Eighteen Variants of an Antibody Fv Against Mycobacterial Tryptophanase

The target was tryptophanase from Mycobacterium, in a sequence that may be only one domain of the protein. The site posed a mixed chemical problem. Its helices offered a greasy surface, with Ile74, Met75, Val78 and Leu81 near the middle and Val87 in a neighbouring loop. Around that surface lay polar and charged groups: Lys35, Asn39, Glu68, Gln71, Arg73 and Glu86. A binder had to cover the oily part with well-fitting nonpolar side chains without leaving the charged groups unanswered.

Target sequence: MAWLLVEAVKSRLSDDERSLVFVELGCGESYLAIKRTLNALTSIRMPLPVSMLAKLTCWLNGYAGSPEEPQLRIMLAVIRLQQLGEV

The binder was an antibody Fv, a heavy variable domain (VH) paired with a light one (VL). Its residues are counted straight along each chain, not by an antibody numbering scheme.

Starting design: VH: EVQLVESGGGLVQPGGSLRLSCAASGFDFRYYPMNWVRQAPGKGLEWVSYILKIAGLIYYADSVKGRFTISRDNAKNSLYLQMNSLRAEDTAVYYCARNLNPIISPYYTFSIGYWGQGTLVTVSS VL: DIVMTQSPLSLPVTPGEPASISCRSSQSLLNFLGNTNLDWYLQKPGQSPQLLIYLVSNRASGVPDRFSGSGSGTDFTLKISRVEAEDVGVYYCMQTYNLYTFGQGTRLEIK

In silico complex, binder last:
Amino acid sequence: MAWLLVEAVKSRLSDDERSLVFVELGCGESYLAIKRTLNALTSIRMPLPVSMLAKLTCWLNGYAGSPEEPQLRIMLAVIRLQQLGEV
Amino acid sequence: EVQLVESGGGLVQPGGSLRLSCAASGFDFRYYPMNWVRQAPGKGLEWVSYILKIAGLIYYADSVKGRFTISRDNAKNSLYLQMNSLRAEDTAVYYCARNLNPIISPYYTFSIGYWGQGTLVTVSS
Amino acid sequence: DIVMTQSPLSLPVTPGEPASISCRSSQSLLNFLGNTNLDWYLQKPGQSPQLLIYLVSNRASGVPDRFSGSGSGTDFTLKISRVEAEDVGVYYCMQTYNLYTFGQGTRLEIK
Repeated sequence: MAWLLVEAVKSRLSDDERSLVFVELGCGESYLAIKRTLNALTSIRMPLPVSMLAKLTCWLNGYAGSPEEPQLRIMLAVIRLQQLGEV
Repeated sequence: EVQLVESGGGLVQPGGSLRLSCAASGFDFRYYPMNWVRQAPGKGLEWVSYILKIAGLIYYADSVKGRFTISRDNAKNSLYLQMNSLRAEDTAVYYCARNLNPIISPYYTFSIGYWGQGTLVTVSS
Repeated sequence: DIVMTQSPLSLPVTPGEPASISCRSSQSLLNFLGNTNLDWYLQKPGQSPQLLIYLVSNRASGVPDRFSGSGSGTDFTLKISRVEAEDVGVYYCMQTYNLYTFGQGTRLEIK
């Protein structure tokens, strides 16, 4: 999951963001890498493929009840709405 | 100006049901998360439920899961709370609350920014 | 579950004097965006709550500059530099990190 997301968006990340994300991926910190990438995506409003949004939603279902899960789910919803032109 | 007006409170027996309404005006209702927050008499504040309908997101406090249903009608600028299987501990003033910023704002936070005047629900034999 | 603990629960103050209210969370409120998710509310007698401070230190619109918030990690403070009669009420901290949890409230009264 983490590698697929980062590969899809790496050209849109700043040099500093990209470096941190690849360090986190290389260290096996997939959760941190996904969180950092999602933060960057909300600021640049980059579209994601529908299949990627579905995979991210499925990934978050494994975190149901976790402390940050509601905030992450809301951020995915913001990304989806921006892509659909509903905002 | 932002206005939130709750209605539908009253006296109900334990095990009964009640539906609260909140009429919203002065903002684009669709893009704001909405909440219910309650306050038992003489007690502190307790969050009850969250809805952002255009994103399909709904959350409940554990104390009300399975008994309460939050909904909204964006065309009518209205928020609702259906309360079933009411208990004495559900006795409270219920506030309709809007988040500070819309989800599309670059200044978006998860903060609650505006509150109605509340409606009293009393659950008593 | 995140527990929010306020102290003191009752705070009698002489008008014109400073006041300080403490709030402690059972865990860090720092989220993935780098924001610390701690807000402050005032409920004046007979009124609905109103937002005072969001994200630790940002004053809401219309809130006087005698109100300030600070803190980091799990320890947060609301300060009123010079208490006025209109400041009477119950002050709540609230975490927004995982949905919403309020502290027990601090009742500020003029003595």

Every structure and every verdict on binding below was computed by a model; none was measured at the bench. "The baseline" means the best design so far, and each variant was compared with it. In the starting model, VH Phe110 sat on target Gln71, Ile74 and Met75, while VH Leu57 covered Arg73 and Ile74. VL Phe32 spread over the Lys35 to Met75 side of the site.

The first variant carried two swaps in CDR-L1, F32W and L33F in VL. Phe32 packed against target Lys35, Asn39, Glu68, Gln71, Leu72 and Met75, and its backbone hydrogen-bonded to Glu68; Leu33 packed against Asn39. Variant F32W/L33F behaved as a compromised binder in the prediction, so the baseline stayed as it was. The model could not place the new side chains reliably, so no contacts explain the result. Tryptophan's extra bulk may have been hard to fit where phenylalanine had been.

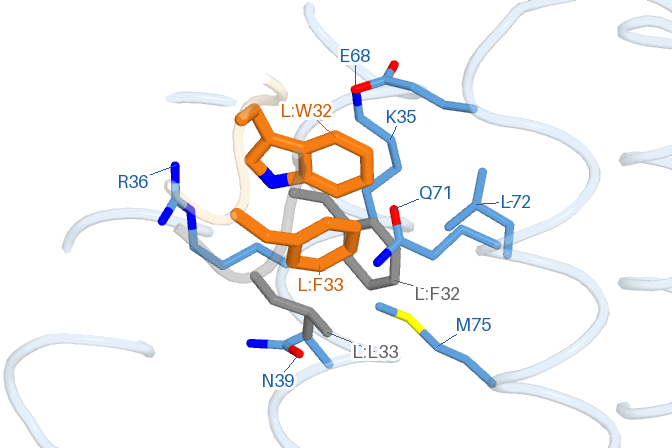
VL swaps F32W and L33F near target Lys35, Asn39, Glu68, Gln71 and Met75, with the old side chains in gray, the new ones in orange and the target's residues in blue. Throughout, dashed lines are the polar contacts of just the one model drawn; only those that persist from model to model count as bonds in the text.

Consider Y108I and F110D, both in CDR-H3 of VH. Tyr108 only grazed target Ile74 and Met75, whereas Phe110 packed firmly on Gln71, Ile74 and Met75. Relative to the baseline, the predicted affinity was lowered, and neither swap was kept. Again the model gave no trustworthy placement. A likely reason is that aspartate brought a negative charge to a spot where phenylalanine had met nonpolar side chains.

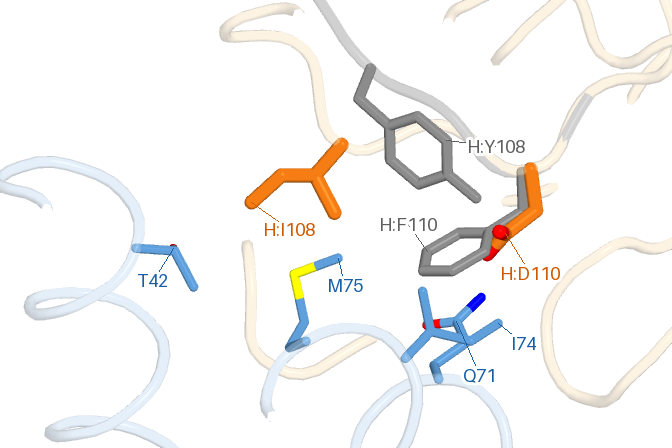
VH swaps F110D and Y108I, laid onto the earlier design's pose, near target Gln71, Ile74 and Met75.

The next variant combined three VH swaps: P33I in CDR-H1, K53E in CDR-H2 and I104Y in CDR-H3. Pro33 and Lys53 had no steady contact with the target, while Ile104 packed on Val87. Incorporating P33I, K53E and I104Y was predicted to boost affinity, and all three were carried forward into a new baseline. Tyr104 still packed on Val87, Ile33 brushed Ile74, and Glu53 touched nothing. The pose shifted: VH Arg30 formed a salt bridge with target Glu86, though VL Asn31 lost its hydrogen bond to Gln71. The new charge pair may have helped, but the credit cannot be divided among the swaps.

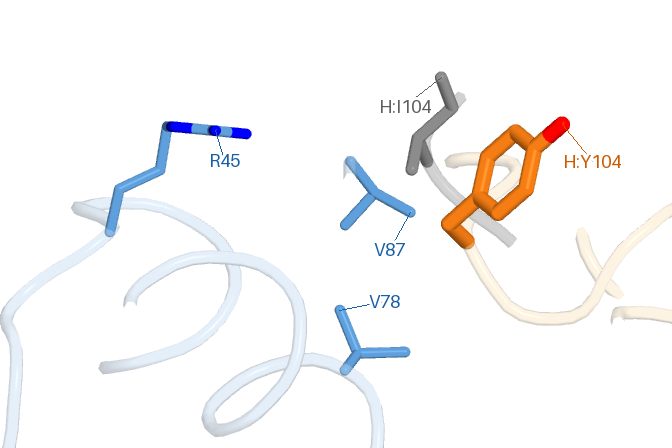
VH swap I104Y near target Arg45, Val78 and Val87.

Two CDR-H2 swaps in VH followed, L57W and Y59D. In the new baseline, Leu57 packed on target Pro70, Arg73 and Ile74, and Tyr59 packed on Pro70. After L57W and Y59D, the binder was expected to bind far more loosely, so the baseline was unchanged. The model offered no dependable placement for either residue. Aspartate's charge and small size probably made it a poor substitute for tyrosine against proline, but the larger tryptophan may also have contributed.

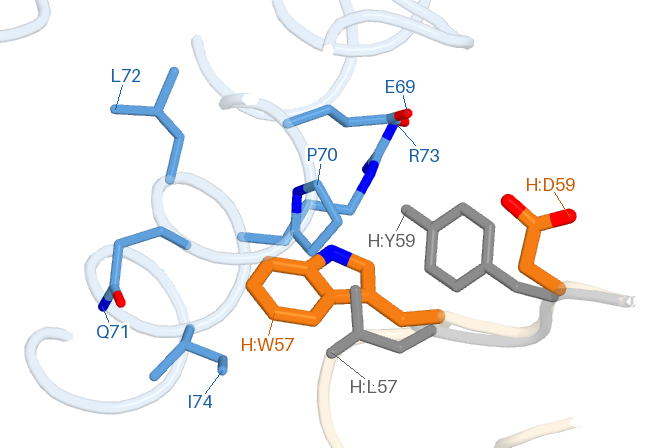
VH swaps L57W and Y59D, laid onto the earlier design's pose, near target Pro70, Arg73 and Ile74.

Next came Y104Q and Y108W in CDR-H3 of VH. Tyr104 packed on target Val87, and Tyr108 packed on Ile74. Given Y104Q and Y108W, the model expected binding that was diminished, and neither swap was retained. Trp108 found new partners in Met75, Val78 and Ile79, but Gln104 had no steady contact. The pose also moved, and the salt bridge between VH Arg30 and target Glu86 disappeared. Polar glutamine was probably a poor match for Val87, and losing the charge pair may have added to the cost.

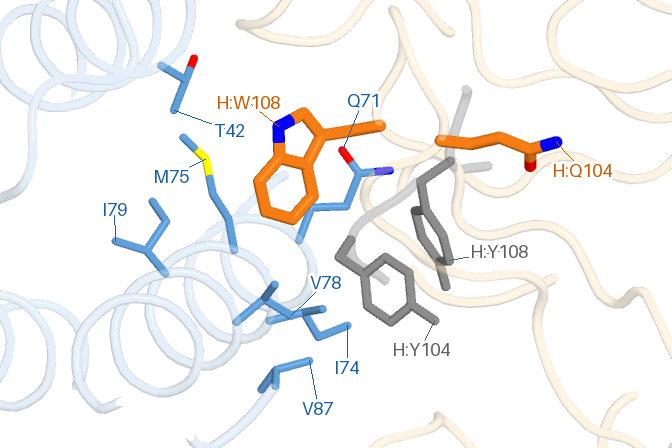
VH swaps Y108W and Y104Q near target Ile74, Met75, Val78, Ile79 and Val87.

Another variant paired I54D in CDR-H2 of VH with F32R in CDR-L1 of VL. Ile54 lightly touched target Ala77 and Leu81; Phe32 packed on Lys35, Glu68, Gln71, Leu72 and Met75. With the binder edited by I54D and F32R, it was predicted to bind the target less strongly, and the baseline held. Arg32 made a salt bridge with target Glu68 and packed on target Tyr31, but Asp54 touched nothing steadily. One charge pair apparently did not repay the nonpolar contact given up.

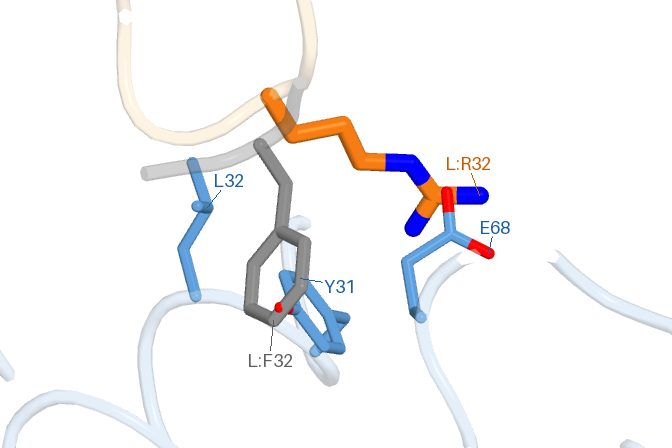
VL swap F32R near target Tyr31, Leu32 and Glu68, with the old binder laid onto the new pose.

Three swaps came together next: L52N in CDR-H2 and Y104F in CDR-H3 of VH, with L99G in CDR-L3 of VL. Only Tyr104 had a steady partner, target Val87. Variant L52N/Y104F/L99G behaved as a badly compromised binder in the model's estimate, and nothing was carried forward. The new residues could not be placed with confidence, so the contacts do not explain the loss. Replacing two leucines with a polar residue and a glycine may have disturbed the loops themselves.

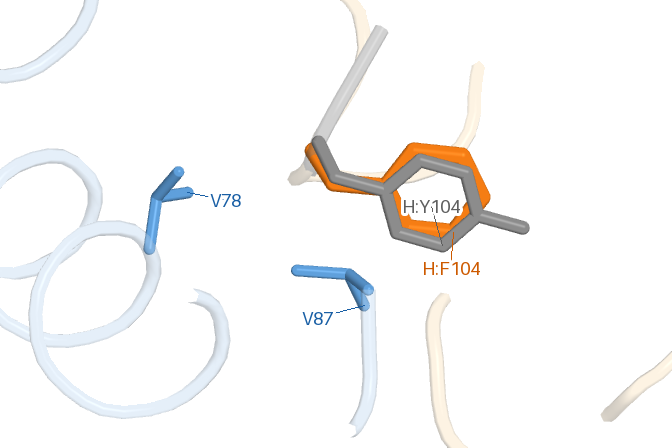
VH swap Y104F, laid onto the earlier design's pose, near target Val78 and Val87.

Consider Y50E in CDR-H2 and F110H in CDR-H3 of VH, together with L33T in CDR-L1 of VL. Tyr50 just reached target Pro70, Phe110 packed on Pro70, Gln71 and Ile74, and Leu33 packed on Gln71 and Met75. Relative to the baseline, the predicted affinity was greatly lowered, so the design stayed put. Glu50 lost its contact, while His110 and Thr33 kept only faint ones. All three replacements were more polar or smaller, which probably weakened the nonpolar packing.

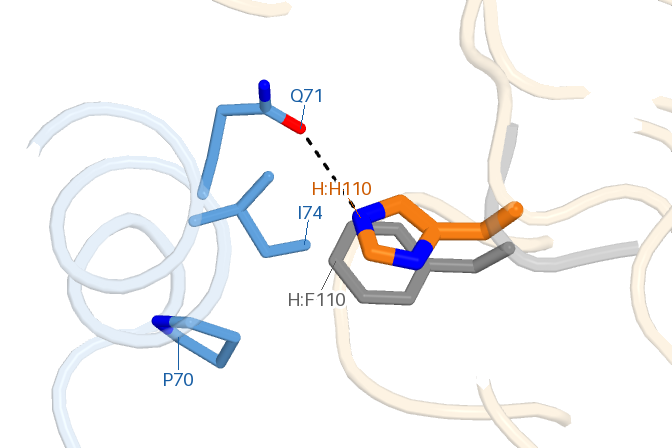
VH swap F110H near target Pro70, Gln71 and Ile74.

The following variant held Y31M in CDR-H1 and I103V in CDR-H3 of VH, plus F32H in CDR-L1 of VL. VH Tyr31 packed on target Leu81 and Val87, Ile103 on Ile74 and Val78, and VL Phe32 on its broad patch from Lys35 to Met75. Incorporating Y31M, I103V and F32H was not predicted to alter affinity, and the baseline was kept. Met31 held both old partners, and Val103 kept Ile74. His32 packed on target Leu32 and hydrogen-bonded to Glu68. That polar contact may have offset some of the packing lost by phenylalanine.

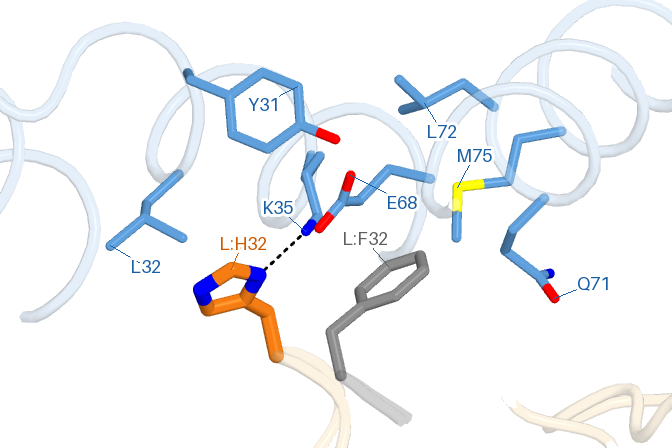
VL swap F32H near target Tyr31, Leu32, Lys35, Glu68, Gln71 and Met75.

Then came Y59L in CDR-H2 of VH and Y97A in CDR-L3 of VL. Tyr59 packed on target Pro70, and Tyr97 packed on Pro67. After Y59L and Y97A, the binder was predicted to bind as before, so neither swap was adopted. Leu59 and Ala97 each made only light contact with the same prolines, while VH Leu52 and Ala55 gained contacts with Ile74 and Arg73. Leucine is still bulky and nonpolar, which may be enough beside Pro70.

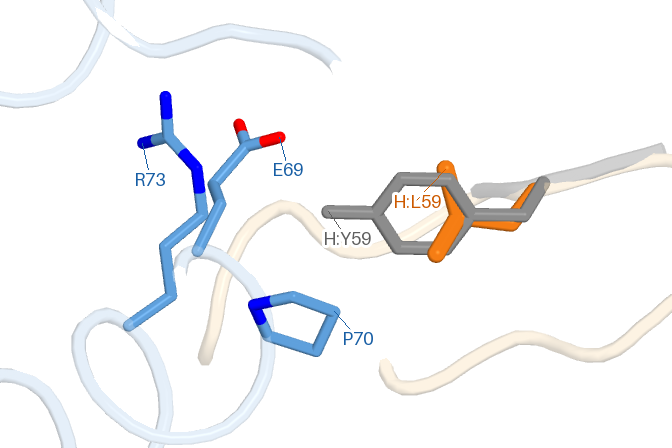
VH swap Y59L near target Glu69, Pro70 and Arg73.

A further variant made three VH swaps, I54S and Y59G in CDR-H2 and Y108F in CDR-H3. Ile54 grazed target Ala77 and Leu81, Tyr59 packed on Pro70, and Tyr108 packed on Ile74. Given I54S, Y59G and Y108F, the model expected binding that was far poorer, and the baseline remained. Phe108 still packed on Ile74, but Gly59 touched nothing and Ser54 only brushed Arg80. VH Phe110 also lost Ile74, and Arg30 lost its salt bridge. The missing side chain at 59 is one plausible cause, though the serine may share the blame.

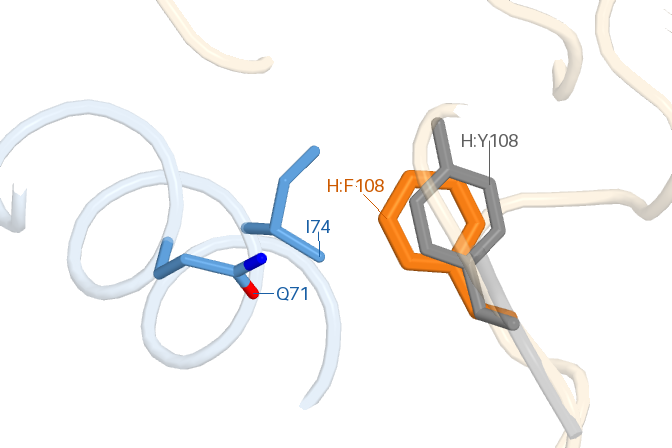
VH swap Y108F near target Gln71 and Ile74.

Next, Y50I in CDR-H2 of VH was joined with L33F in CDR-L1 of VL. Tyr50 made slight contact with target Pro70, and Leu33 packed on Gln71 and Met75. With the binder edited by Y50I and L33F, it was predicted to bind the target just as strongly, and the baseline did not change. Phe33 kept its old partners and added Asn39 and Glu68, while Ile50 lost Pro70. VH Leu57 also gave up Arg73 and Ile74. The larger nonpolar surface of Phe33 may have balanced those losses.

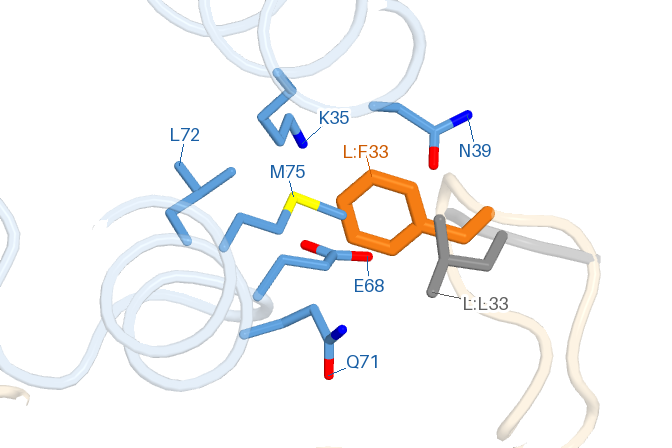
VL swap L33F near target Lys35, Asn39, Glu68, Gln71 and Met75.

Y50I then appeared with a different partner, F110Y in CDR-H3 of VH. Tyr50 barely met target Pro70, while Phe110 packed on Pro70, Gln71 and Ile74. Variant Y50I/F110Y behaved as a severely compromised binder by the model's reckoning, and the baseline was left alone. Yet the side chain of Tyr110 hydrogen-bonded to the backbone of Pro70 and Gln71 and still packed on Pro70 and Ile74. These contacts do not explain the drop. Because Y50I had been tolerated beside L33F, suspicion leans toward the added hydroxyl at 110, without proof.

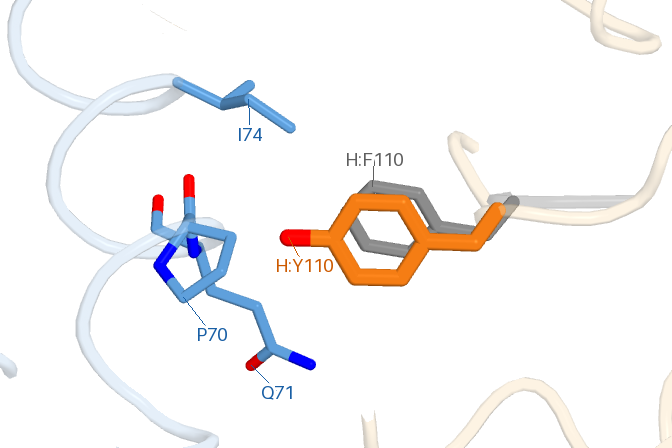
VH swap F110Y near target Pro70, Gln71 and Ile74.

Consider Y104F in CDR-H3 of VH with N31D in CDR-L1 of VL. Tyr104 packed on target Val87; Asn31 had no steady contact. Relative to the baseline, the predicted affinity was neither raised nor lowered, so both original residues stayed. Phe104 lightly touched Val78, and Asp31 remained without a partner. Phenylalanine keeps the aromatic ring, which suggests that tyrosine's hydroxyl mattered little here.

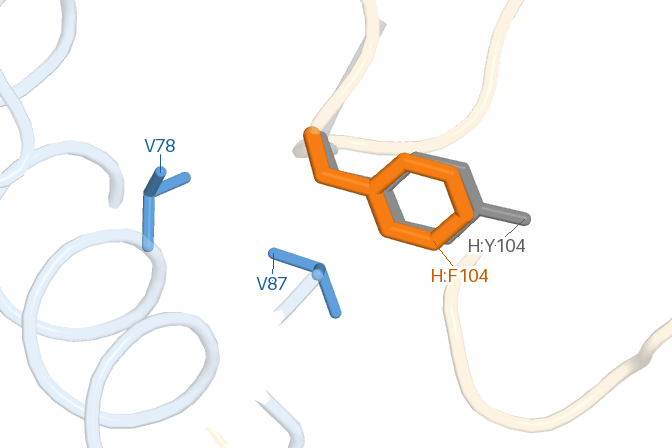
VH swap Y104F near target Val78 and Val87.

The next three swaps were I54Y and A55Q in CDR-H2 of VH and Y97I in CDR-L3 of VL. Ile54 lightly met target Ala77 and Leu81, Ala55 did the same with Arg73, Ile74 and Ala77, and Tyr97 packed on Pro67. Incorporating I54Y, A55Q and Y97I was predicted to reduce affinity sharply, and none was kept. Tyr54 and Gln55 lost their contacts. Ile97 packed on Glu68 and formed a backbone-to-backbone hydrogen bond with it, but VH Arg30 lost its salt bridge with Glu86. The bulkier residues at 54 and 55 may have fitted poorly.

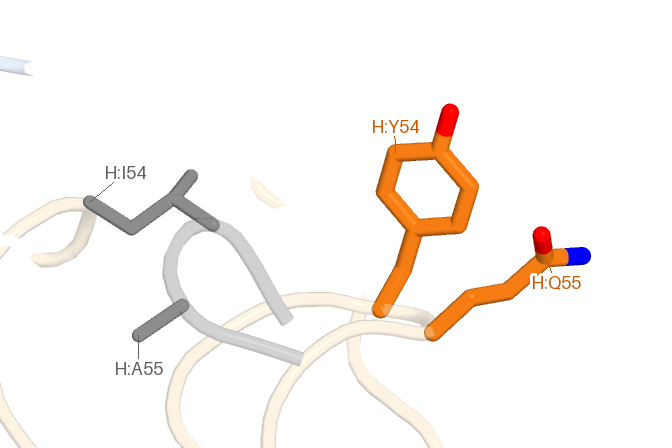
VH swaps I54Y and A55Q, with the old binder laid onto the new pose and no target residue close enough to be drawn.

Y108F returned alongside G113A, both in CDR-H3 of VH, with N98E in CDR-L3 of VL. Tyr108 packed on target Ile74, Gly113 touched nothing steadily, and Asn98 packed on Pro67. After Y108F, G113A and N98E, the binder was judged likely to bind as before, and the baseline stood. Phe108 and Glu98 kept their partners, and Ala113 still had none. As at position 104, the retained aromatic ring probably did most of the work at 108.

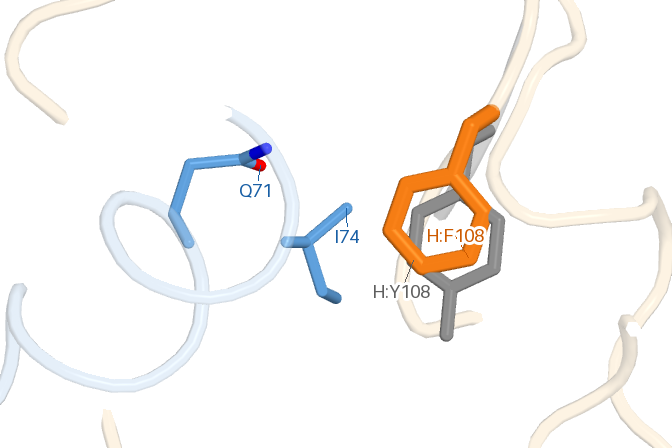
VH swap Y108F near target Gln71 and Ile74.

Another VH variant combined Y50Q and A55S in CDR-H2 with Y108G in CDR-H3. Tyr50 touched target Pro70 lightly, Ala55 brushed Arg73, Ile74 and Ala77, and Tyr108 packed on Ile74. Given Y50Q, A55S and Y108G, the model expected binding that was much diminished, so the baseline was retained. No reliable placement emerged for the new residues. Glycine has no side chain to cover Ile74, which is a likely part of the problem, though the swaps were not separated.

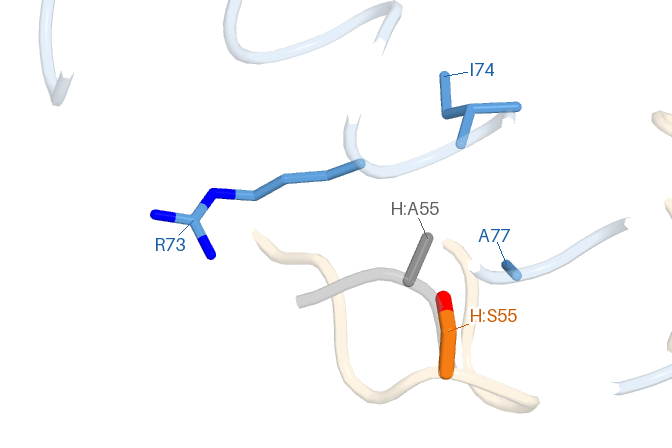
VH swap A55S near target Arg73, Ile74 and Ala77.

The next pair, Y107G and T109N, flanked Tyr108 in CDR-H3 of VH. Neither Tyr107 nor Thr109 had a steady contact with the target. With the binder edited by Y107G and T109N, it was predicted to bind the target more strongly, and both swaps were carried forward. Gly107 and Asn109 still touched nothing, but the backbone of Tyr108 between them gained a hydrogen bond to target Gln71. Glycine's flexibility may have helped the loop settle, though the two swaps cannot be told apart.

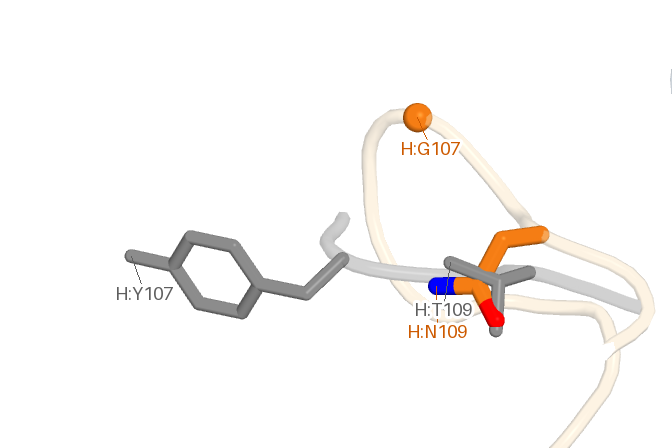
VH swaps Y107G and T109N, with the old binder laid onto the new pose and no target residue close enough to be drawn.

That variant was the overall best. It differed from the start by five VH swaps, P33I, K53E, I104Y, Y107G and T109N, and was predicted to bind far more strongly than the starting design. Its modelled interface carried only moderate confidence.

Final design: VH: EVQLVESGGGLVQPGGSLRLSCAASGFDFRYYIMNWVRQAPGKGLEWVSYILEIAGLIYYADSVKGRFTISRDNAKNSLYLQMNSLRAEDTAVYYCARNLNPIYSPGYNFSIGYWGQGTLVTVSS VL: DIVMTQSPLSLPVTPGEPASISCRSSQSLLNFLGNTNLDWYLQKPGQSPQLLIYLVSNRASGVPDRFSGSGSGTDFTLKISRVEAEDVGVYYCMQTYNLYTFGQGTRLEIK

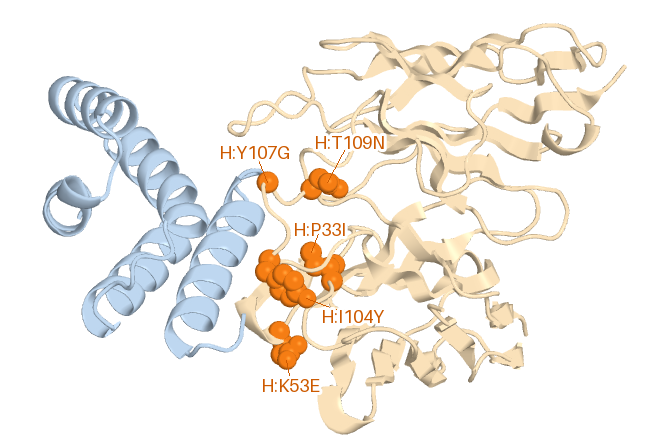
The whole final complex, with the target in pale blue, the binder in pale orange and the side chains that differ from the start shown as orange spheres.

Taken together, the predictions favor a binder that covers the Pro70 to Ile74 stretch with nonpolar side chains. In VH, Phe110 looked central: aspartate, histidine and tyrosine there all appeared in weakened variants, though never alone. Leu57 covered the same stretch, and its only tested replacement, tryptophan, came in a failed pair. Position 59 seemed to need bulk without charge, since leucine was tolerated beside Y97A, while aspartate and glycine occurred in much weaker combinations.

Aromatic residues suited VH positions 104 and 108. Phenylalanine could stand in for tyrosine at either one in variants that held level, whereas glutamine at 104 and isoleucine, tryptophan or glycine at 108 belonged to weaker ones. VH Ile54 and Ala55 made only light contacts, yet every variant that changed either was predicted to be worse, so leaving them alone is the cautious choice. Position 50 accepted isoleucine once, but glutamate and glutamine there came with large losses.

In VL, position 32 favored an aromatic ring of modest size. Phenylalanine worked and histidine was tolerated in one combination, while tryptophan and arginine appeared in weaker variants. Position 33 favored a nonpolar residue, leucine or phenylalanine, over threonine. Position 97 was more forgiving, since alanine was tolerated there.

Charge seemed most useful at the edge, where VH Arg30 could pair with target Glu86; that arginine was never itself changed. The predictions also suggest looking beyond direct contacts, because swaps at VH 107 and 109 came with a gain without touching the target. What they advise against is putting polar or charged side chains in the nonpolar center, trimming its side chains to glycine, or assuming that one new hydrogen bond or salt bridge will pay for lost packing.